Biochemist: The target is a bacterial cyclic nucleotide-binding domain-containing protein: MRRPDPDFTKYADFFDKKNIKEYKAGEYVFQKGDKGDCMFVVLDGQVEVVAEDRVLSVIEKGYIFGEMALIDSSPRSADVRALSDCTLASIDEYAFRFLVKRMPNFTLDILSVMANRLRSVNASLHLHH

The starting design is an 89-residue minibinder: MSDDDDDDDELRERLAEALEALDEFIDAVAEFLENPDDPEVRRKYREAAEKMKRKIEEMSKDIGPDELLSELKFVLMVVEEMERELLGQ

Predicted starting complex, target first:
């Protein structure tokens, strides 16, 4: 059962304003091999994930990307660039821990997004086989 | 020629089980946030977290795609961080 898509703009006042940035279509958010220390929330617009000259996914308003930086310090595994003009919030480990402690509904919304992503993967397996 | 269908059915079933456990965890956390001092609500939260971790770990042994595994690892990290911050561990 699909959960409602959350609107992460409702948390924008709790993100540090210096970490909210606008990107022009075509501008890179990060490239493969960059050192990663934060994840991102798409507050408006769209980005695309590109690896080996192939678009792997398009990430829209309300969703997250770059989350592996919060798990380990591995280099970015793919390029991410703005597909449209977009606004992103960056969330490092300190900001993430603050949000979990002070705004636990933020983390429930994150889990809801992840559940919907995993449902889409599961549905794709039915359609492709 | 139908062998791919059988393997995909097992992956789909495993993923469906992990998703059910994740939904139960999300609901248990939401209930915990409403009634954090209720010992039964706290027990249900802990049990849902353990069930969800177990289901993801079981599926992680069986999956190949790096993208799916990365998403599952992120879910596990979020669950562990919520336990740490909300249960006072």
């Amino acid at each position: 059962m699909r959960r409602p898509d959350p609107d992460f703009t409702k948390y924008a006042d709790f993100f540090d304003k210096k970490n909210i940035k606008e990107y022009k279509a075509g501008e890179y958010v990060f490239q493969k091999g960059d050192k990663g220390d934060c994840m991102f929330v798409v507050l408006d617009g769209q980005v695309e994930v590109v690896a080996e000259d192939r678009v792997l996914s398009v990430i829209e308003k309300g969703y997250i990307f770059g989350e592996m930086a919060l798990i380990d310090s591995s280099p970015r595994s793919a390029d991410v660039r703005a597909l449209s003009d977009c606004t992103l919030a960056s969330i490092d480990e300190y900001a993430f821990r603050f949000l979990v402690k002070r705004m636990p509904n933020f983390t429930l919304d994150i889990l809801s997004v992840m559940a919907n992503r995993l449902r889409s993967v599961n549905a794709s397996l039915h359609l492709h086989h | 020629m139908s062998d791919d269908d059988d393997d995909d059915d097992e992956l789909r079933e495993r993923l469906a089980e992990a998703l059910e456990a994740l939904d139960e965890f999300i609901d248990a956390v939401a209930e915990f946030l409403e009634n954090p001092d209720d010992p039964e609500v706290r027990r249900k939260y802990r049990e849902a977290a353990e069930k969800m971790k177990r289901k993801i770990e079981e599926m992680s042994k069986d999956i190949g795609p790096d993208e799916l595994l990365s998403e599952l690892k992120f879910v596990l990290m979020v669950v562990e961080e919520m336990e740490r911050e909300l249960l006072g561990q």

Where do they meet?

Structural biologist: Binder helix 1 lies along target Leu108, Leu111, Leu118 and Leu125, with salt bridges to Arg3 and Arg119. Helix 3 covers target Met68, Ile71, Phe96 and Met114. All structures and outcomes here are computed, not measured.

Biochemist: Each step changes the incumbent, the best binder so far. Is a variant with Arg12 to Asp, Leu15 to His, Phe74 to Tyr and Glu81 to Asp stronger or weaker?

Structural biologist: Much weaker, in the prediction. On helix 1, His15 loses leucine's packing against target Leu118 and Val121. On helix 3, Tyr74 leaves target Ile71, Ile110 and Met114 for Met68 and Asp72, while Asp81 drops the salt bridge to target Arg97. Added polarity probably suits those greasy patches poorly.

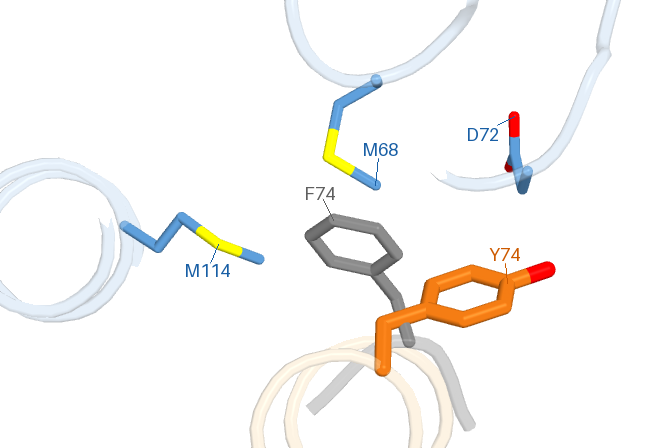
Phe74 to Tyr near target Met68, Asp72 and Met114, with the old binder overlaid on the new pose, the old side chain gray, the new orange and the target blue. In every panel, a dashed line is a polar contact in that particular model; the text follows the consensus of the predictions, so the two can differ.

Biochemist: What would you expect from Ala30 to Gly, Phe74 to His, Val75 to Ile and Glu81 to Ser?

Structural biologist: Expect far weaker binding. His74 hydrogen-bonds to target Asp72 but abandons Ile110 and Met114, and Ser81 cannot form a salt bridge. Ile75 still meets target Met114, and Gly30 still only grazes Leu108. The new hydrogen bond apparently cannot repay the losses.

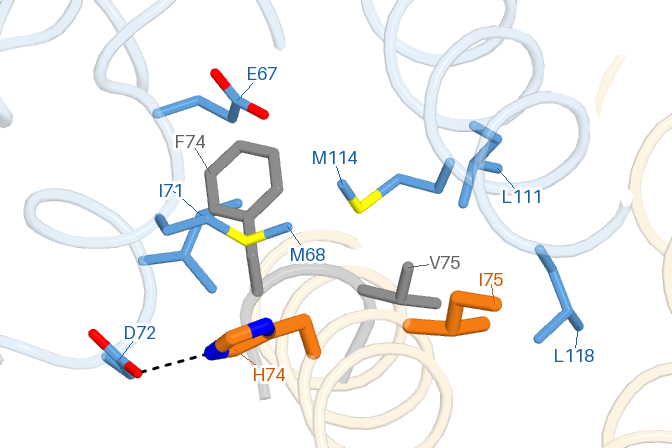
Phe74 to His and Val75 to Ile, with target Met68, Asp72 and Met114.

Biochemist: Might Asp8 to Trp, Asp27 to Ser, Glu71 to Gln and Phe74 to Tyr give poorer binding?

Structural biologist: Yes, much poorer binding is expected. Trp8 trades a hydrogen bond with target His129 for packing on Leu125, and Ser27 loses the salt bridge to target Arg3. Tyr74 keeps the old ring's contacts this time, so the cost may lie in lost polar pairs or in burying its hydroxyl.

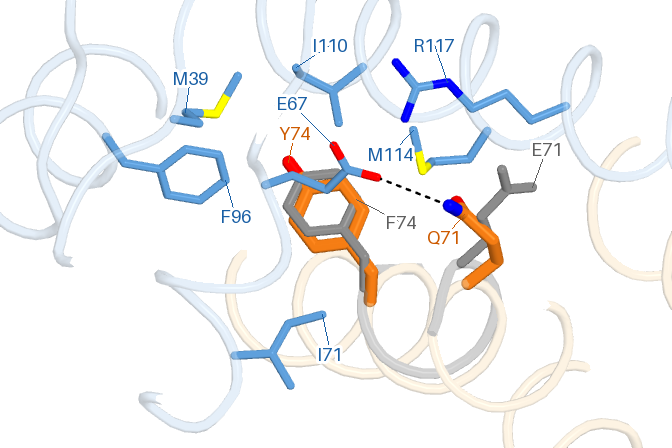
Phe74 to Tyr and Glu71 to Gln, with target Ile110, Met114 and Arg117.

Biochemist: Is binding worse or better with Asp23 to Glu, Ala30 to Leu and Glu71 to Phe?

Structural biologist: Far worse, as modelled. Glu23 keeps target Arg119 but releases Arg3. Leu30 reaches target Leu108, and Phe71 spreads onto Arg117 and Leu118, yet binder Leu15 and Leu19 lose that same Leu118. The ring may be displacing helix 1.

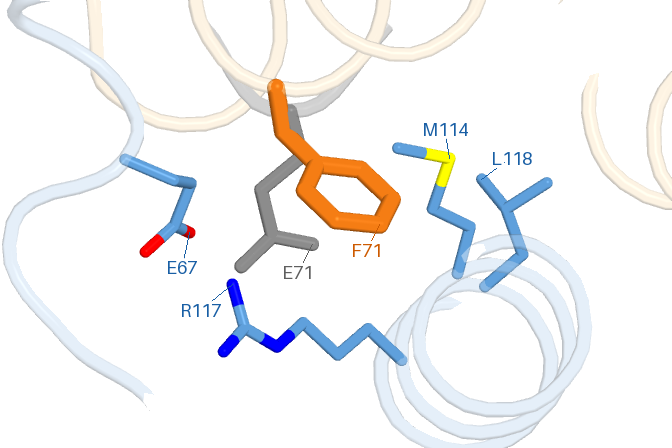
Glu71 to Phe, with target Met114, Arg117 and Leu118.

Biochemist: Predict how Asp8 to Arg, Glu50 to Arg, Met77 to Phe and Glu85 to Val affect complex formation.

Structural biologist: It is predicted to be favoured, and this becomes the incumbent. Phe77 keeps target Leu70 and Phe96 and adds Ile71, plausibly filling that hydrophobic patch better. Val85 retains target Val100 and Lys101, Arg8 loses the hydrogen bond to target His129, and Arg50, on helix 2, has no steady partner. No change can take sole credit.

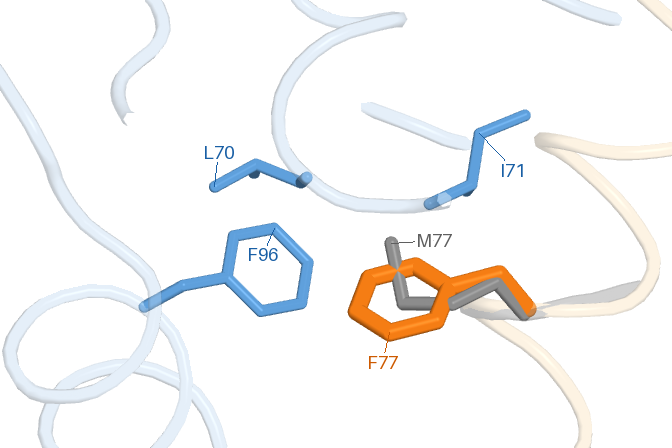
Met77 to Phe, with target Leu70, Ile71 and Phe96.

Biochemist: Would Leu11 to Ala, Phe74 to His, Val78 to Ala and Arg84 to Tyr hurt how the binder sticks?

Structural biologist: Yes, they're predicted to hurt badly. Ala11 and Ala78 fall short of target Leu125 and Leu111 respectively, and His74 again turns from target Ile110 and Met114 to Asp72. Tyr84 removes a positive charge near target Arg97, but the lost hydrophobic packing seems to dominate.

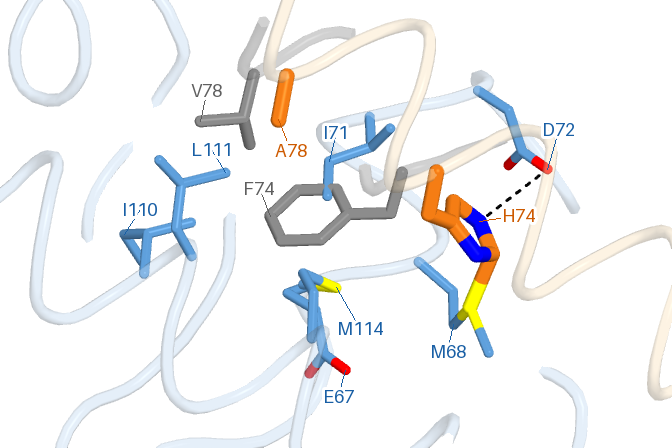
Phe74 to His and Val78 to Ala, with target Asp72, Ile110 and Leu111.

Biochemist: With Glu71 to Trp, Val78 to Tyr, Glu81 to Asp and Arg84 to Glu, is the binder stronger or weaker?

Structural biologist: Predicted to be much weaker. Trp71 adds target Glu67, Tyr78 adds Phe96, Thr107 and Ile110, and Asp81 keeps the bridge to Arg97. However, binder Leu22 loses target Leu111, and Phe77 loses target Leu70. Bulky rings may gain contacts by prying their neighbours away.

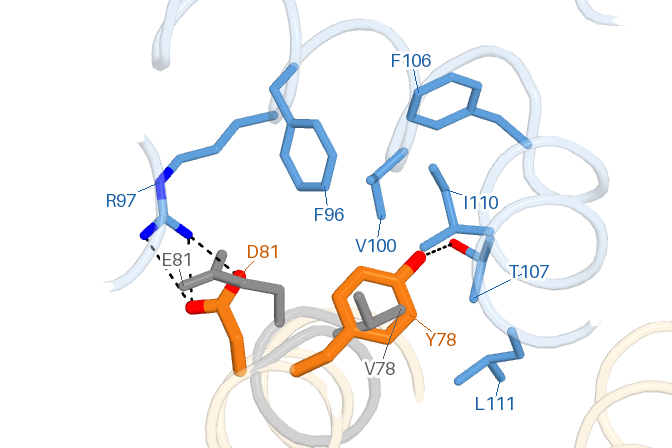
Val78 to Tyr and Glu81 to Asp, with target Phe96, Arg97, Thr107 and Leu111.

Biochemist: What should I expect from Leu22 to Met, Asp23 to Ala and Lys73 to Glu?

Structural biologist: Expect much weaker binding. Ala23 forfeits the salt bridges to target Arg3 and Arg119, my leading suspect, since both arginines lose an acidic partner. Met22 also slides from target Leu111 toward Met114 and Leu118, while Glu73 stays peripheral.

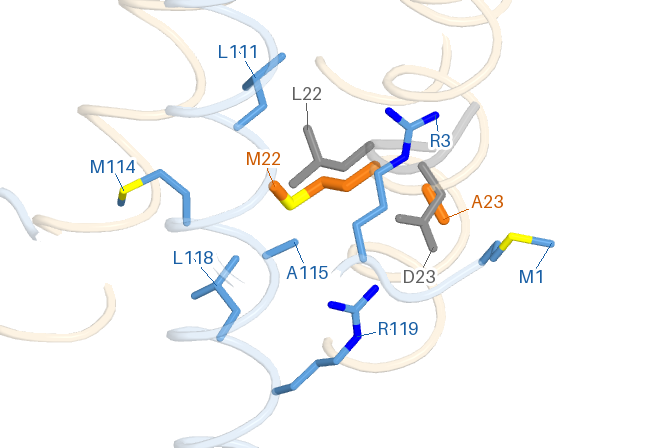
Leu22 to Met and Asp23 to Ala, with target Arg3, Leu111 and Arg119.

Biochemist: Might the binder do more poorly with Arg8 to Gln, Leu11 to Ala, Leu19 to Phe and Arg84 to Ile?

Structural biologist: Yes, far poorer binding is expected. Ala11 again lets go of target Leu125. Phe19 shifts from target Ala115 toward Asn122, and binder Leu15 loses target Leu118 and Val121, which suggests crowding along helix 1. Gln8 and Ile84 make little or no contact.

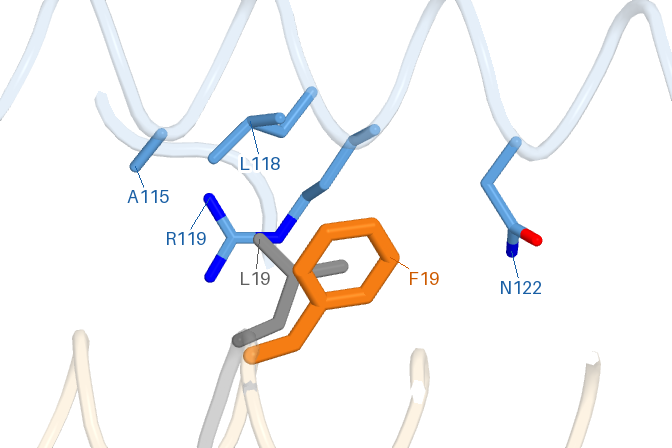
Leu19 to Phe, with target Ala115, Leu118, Arg119 and Asn122.

Biochemist: Is binding worse or better with Leu15 to Ile, Lys73 to Asp and Val78 to Lys?

Structural biologist: Far worse, by prediction. No reliable arrangement of the complex emerges, so contacts cannot explain it. In the incumbent, Val78 rests against target Leu111, and burying a lysine's charge there would probably be costly.

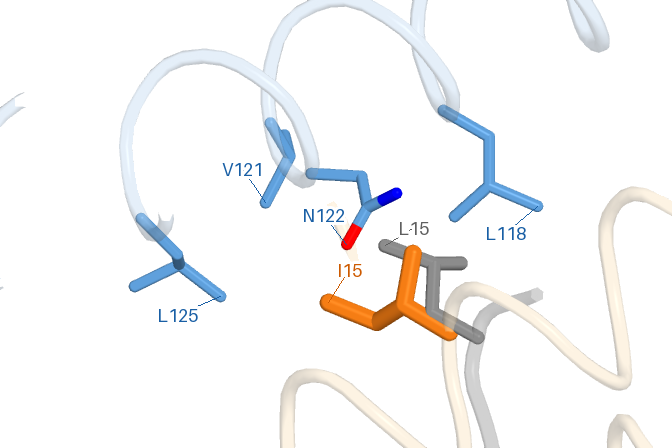
Leu15 to Ile, with target Leu118, Val121 and Asn122.

Biochemist: Predict complex formation with Leu11 to Thr, Leu19 to Glu, Leu22 to Ala and Asp23 to Lys.

Structural biologist: It is predicted to be strongly disfavoured. The leucines pack along target Leu111, Ala115, Leu118 and Leu125, whereas their smaller or more polar replacements only skim the surface. Lys23 loses its salt bridges to target Arg3 and Arg119 and probably repels both; binder Asp27 loses its bridge too.

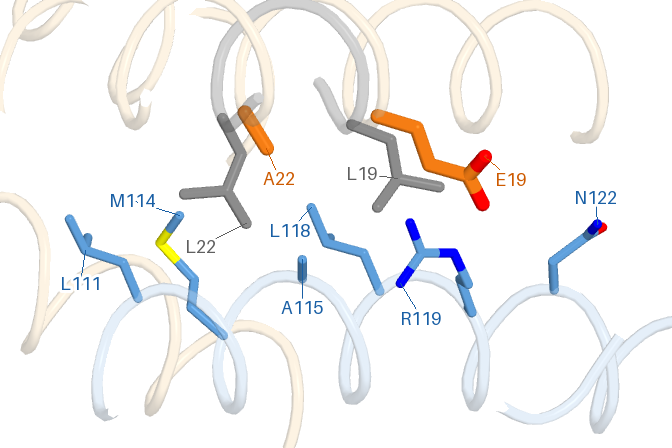
Leu19 to Glu and Leu22 to Ala, with target Leu111, Ala115 and Leu118.

Biochemist: Would Arg12 to Lys, Asp23 to Glu, Phe77 to Arg and Met82 to Arg hurt binding?

Structural biologist: Yes, they're predicted to hurt. Arg77 pairs with target Glu93, but loses Ile71 and sits near the like-charged Arg97. Lys12 and Arg82 gain hydrogen bonds to target His129 and the Val100 backbone respectively, while Glu23 loses target Arg3. New polar links seem a poor exchange for hydrophobic cover on helix 3.

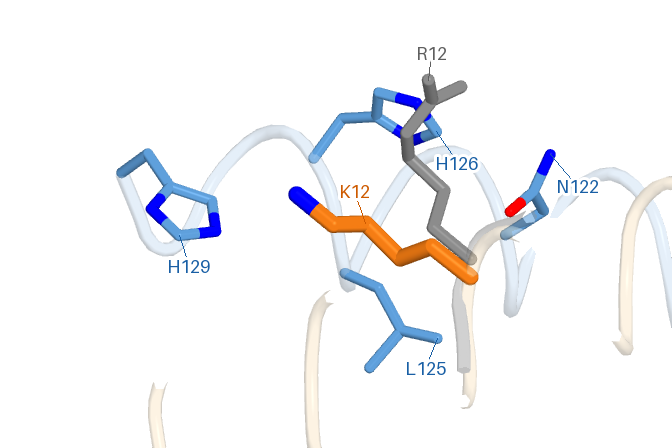
Arg12 to Lys, with target Leu125, His126 and His129.

Biochemist: Do Arg12 to Glu, Leu15 to Ile, Ile26 to Met and Phe77 to His make a stronger or weaker binder?

Structural biologist: Weaker, as computed. His77 hydrogen-bonds to the backbone of target Leu70 but loses Phe96, and Ile15 loses target Val121. Met26 and Asp23 both part from target Arg3. These losses probably outweigh new packing, such as Glu12 against target Leu125.

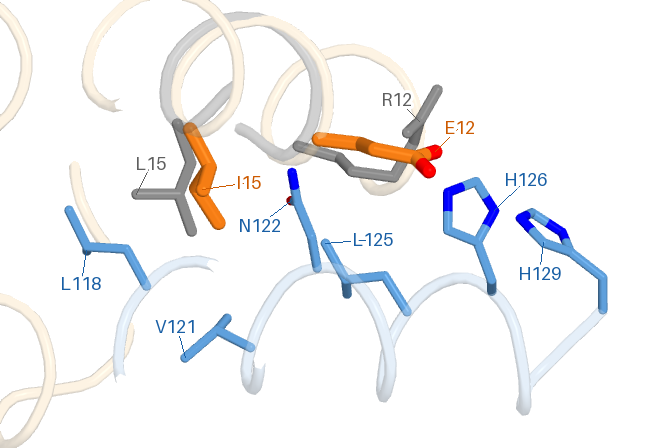
Arg12 to Glu and Leu15 to Ile, with target Val121, Leu125 and His126.

Biochemist: What would you expect with Arg12 to Ala, Leu19 to Ile and Met52 to Leu?

Structural biologist: Expect stronger binding; all three join the incumbent. Ala12 meets target Leu125 instead of His126. Ile19 keeps target Leu118 and Arg119 but not Ala115, and Leu52, on helix 2, stays off the interface. The contacts don't explain the gain, though alanine's preference for helices might contribute.

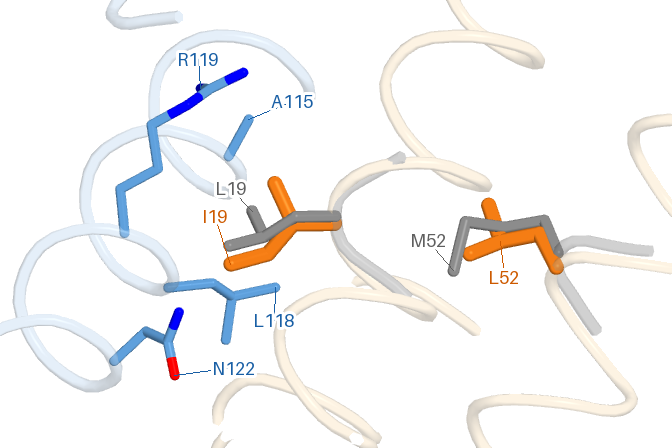
Leu19 to Ile and Met52 to Leu, with target Ala115, Leu118 and Arg119.

Biochemist: Might Pro65 to Asp, Ser70 to Arg, Glu71 to Gln and Met82 to Leu weaken binding?

Structural biologist: No, better binding is expected, making this the incumbent. Gln71 keeps target Met114 and exchanges Arg117 for Met68 and Leu118; a neutral amide may suit those nonpolar neighbours. Arg70 retains target Met68, Leu82 retains target Thr107, and Asp65, in a loop, makes no lasting contact. Gln71 also appears in an earlier losing step, so its own share is uncertain.

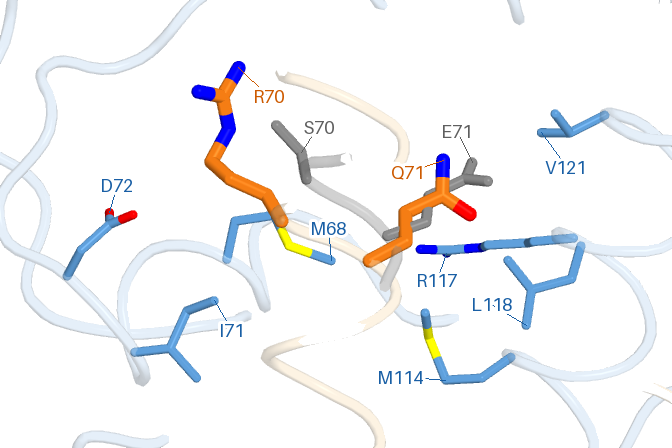
Glu71 to Gln and Ser70 to Arg, with target Met68, Met114 and Leu118.

Biochemist: Is binding worse or better with Asp23 to Glu, Val29 to Gly, Glu57 to Lys and Lys73 to Phe?

Structural biologist: Neither; it is predicted to be about the same, so the incumbent stays. Here Glu23 bridges both target Arg3 and Arg119. Gly29 largely releases target Leu108, but binder Leu33 picks it up, perhaps compensating. Lys57 stays clear, and Phe73 merely brushes target Ile71.

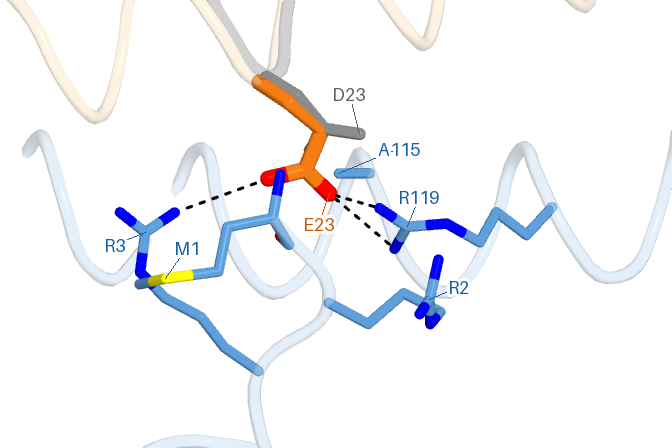
Asp23 to Glu, with target Arg3 and Arg119.

Biochemist: Predict the effect of Phe25 to Ile, Arg70 to Glu, Lys73 to Met and Val75 to Tyr.

Structural biologist: Complex formation is predicted to be strongly disfavoured. Ile25, Glu70 and Tyr75 keep target Leu111, Met68 and Met114 respectively, and Met73 stays marginal, so local contacts explain little. Farther off, binder Arg8 and Asp23 lose hydrogen bonds to target His128 and Arg3, possibly reflecting a shifted fit.

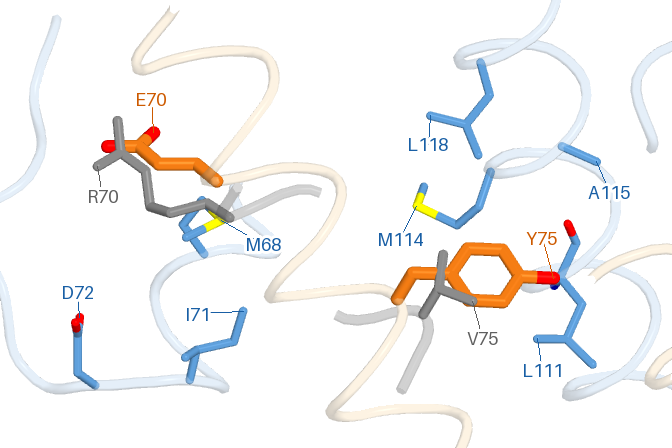
Val75 to Tyr and Arg70 to Glu, with target Met68, Asp72 and Met114.

Biochemist: Would Asp23 to Glu, Ile26 to Trp, Phe74 to Trp and Val85 to Trp hurt how it sticks?

Structural biologist: Yes, a large loss is predicted. Trp26 adds hydrogen bonds to target Ser112 and the Leu108 backbone, Trp74 adds target Phe96, and Trp85 keeps valine's partners. Yet binder Gln71 loses target Met114 and Leu118. The large rings may prevent the helices from seating closely.

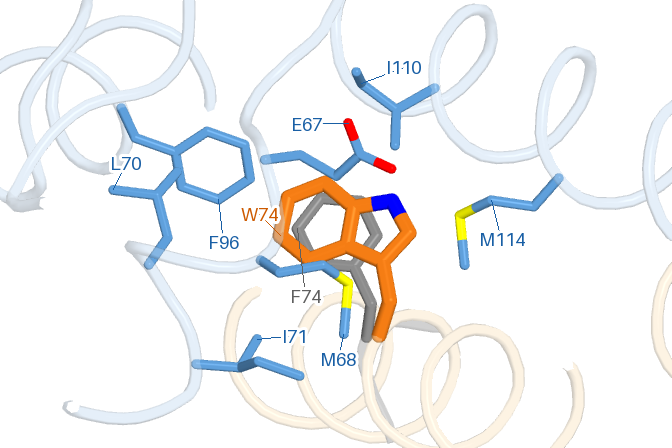
Phe74 to Trp, with target Ile71, Phe96, Ile110 and Met114.

Biochemist: Which design is best overall?

Structural biologist: The incumbent from step 15, predicted to bind far better than the start, with a confidently modelled interface: MSDDDDDRDELAERLAEAIEALDEFIDAVAEFLENPDDPEVRRKYREAARKLKRKIEEMSKDIGDDELLRQLKFVLFVVEELERVLLGQ

It carries Arg8, Ala12, Ile19, Arg50, Leu52, Asp65, Arg70, Gln71, Phe77, Leu82 and Val85.

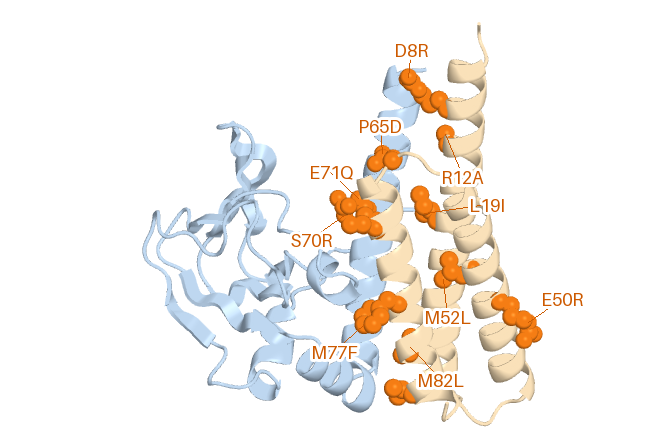
The whole final complex, with the target pale blue, the binder pale orange and side chains that differ from the start as orange spheres.

Biochemist: So what does this target want from a binder?

Structural biologist: The predictions favour closely fitted hydrophobic faces edged by acids, although grouped changes make each position's role an inference. On helix 1, they favour aliphatic side chains at 11, 15, 19, 22 and 26, along the target stretch from Leu111 to Leu125. An acid at 23 should reach both target Arg3 and Arg119, supported by binder Asp27.

On helix 3, they favour phenylalanine at 74 and 77 against target Leu70, Ile71, Phe96, Ile110 and Met114, compact valines at 75 and 78, and Glu81 opposite target Arg97. Neutral Gln71, Leu82 and Val85 fit alongside.

They argue against polar rings at 74 or 77, positive charge at 23, 77 or 78, trimming the interface leucines, and bulky aromatics at 19, 26, 71, 75 or 78. An extra contact seems worth little if it costs neighbouring residues their packing.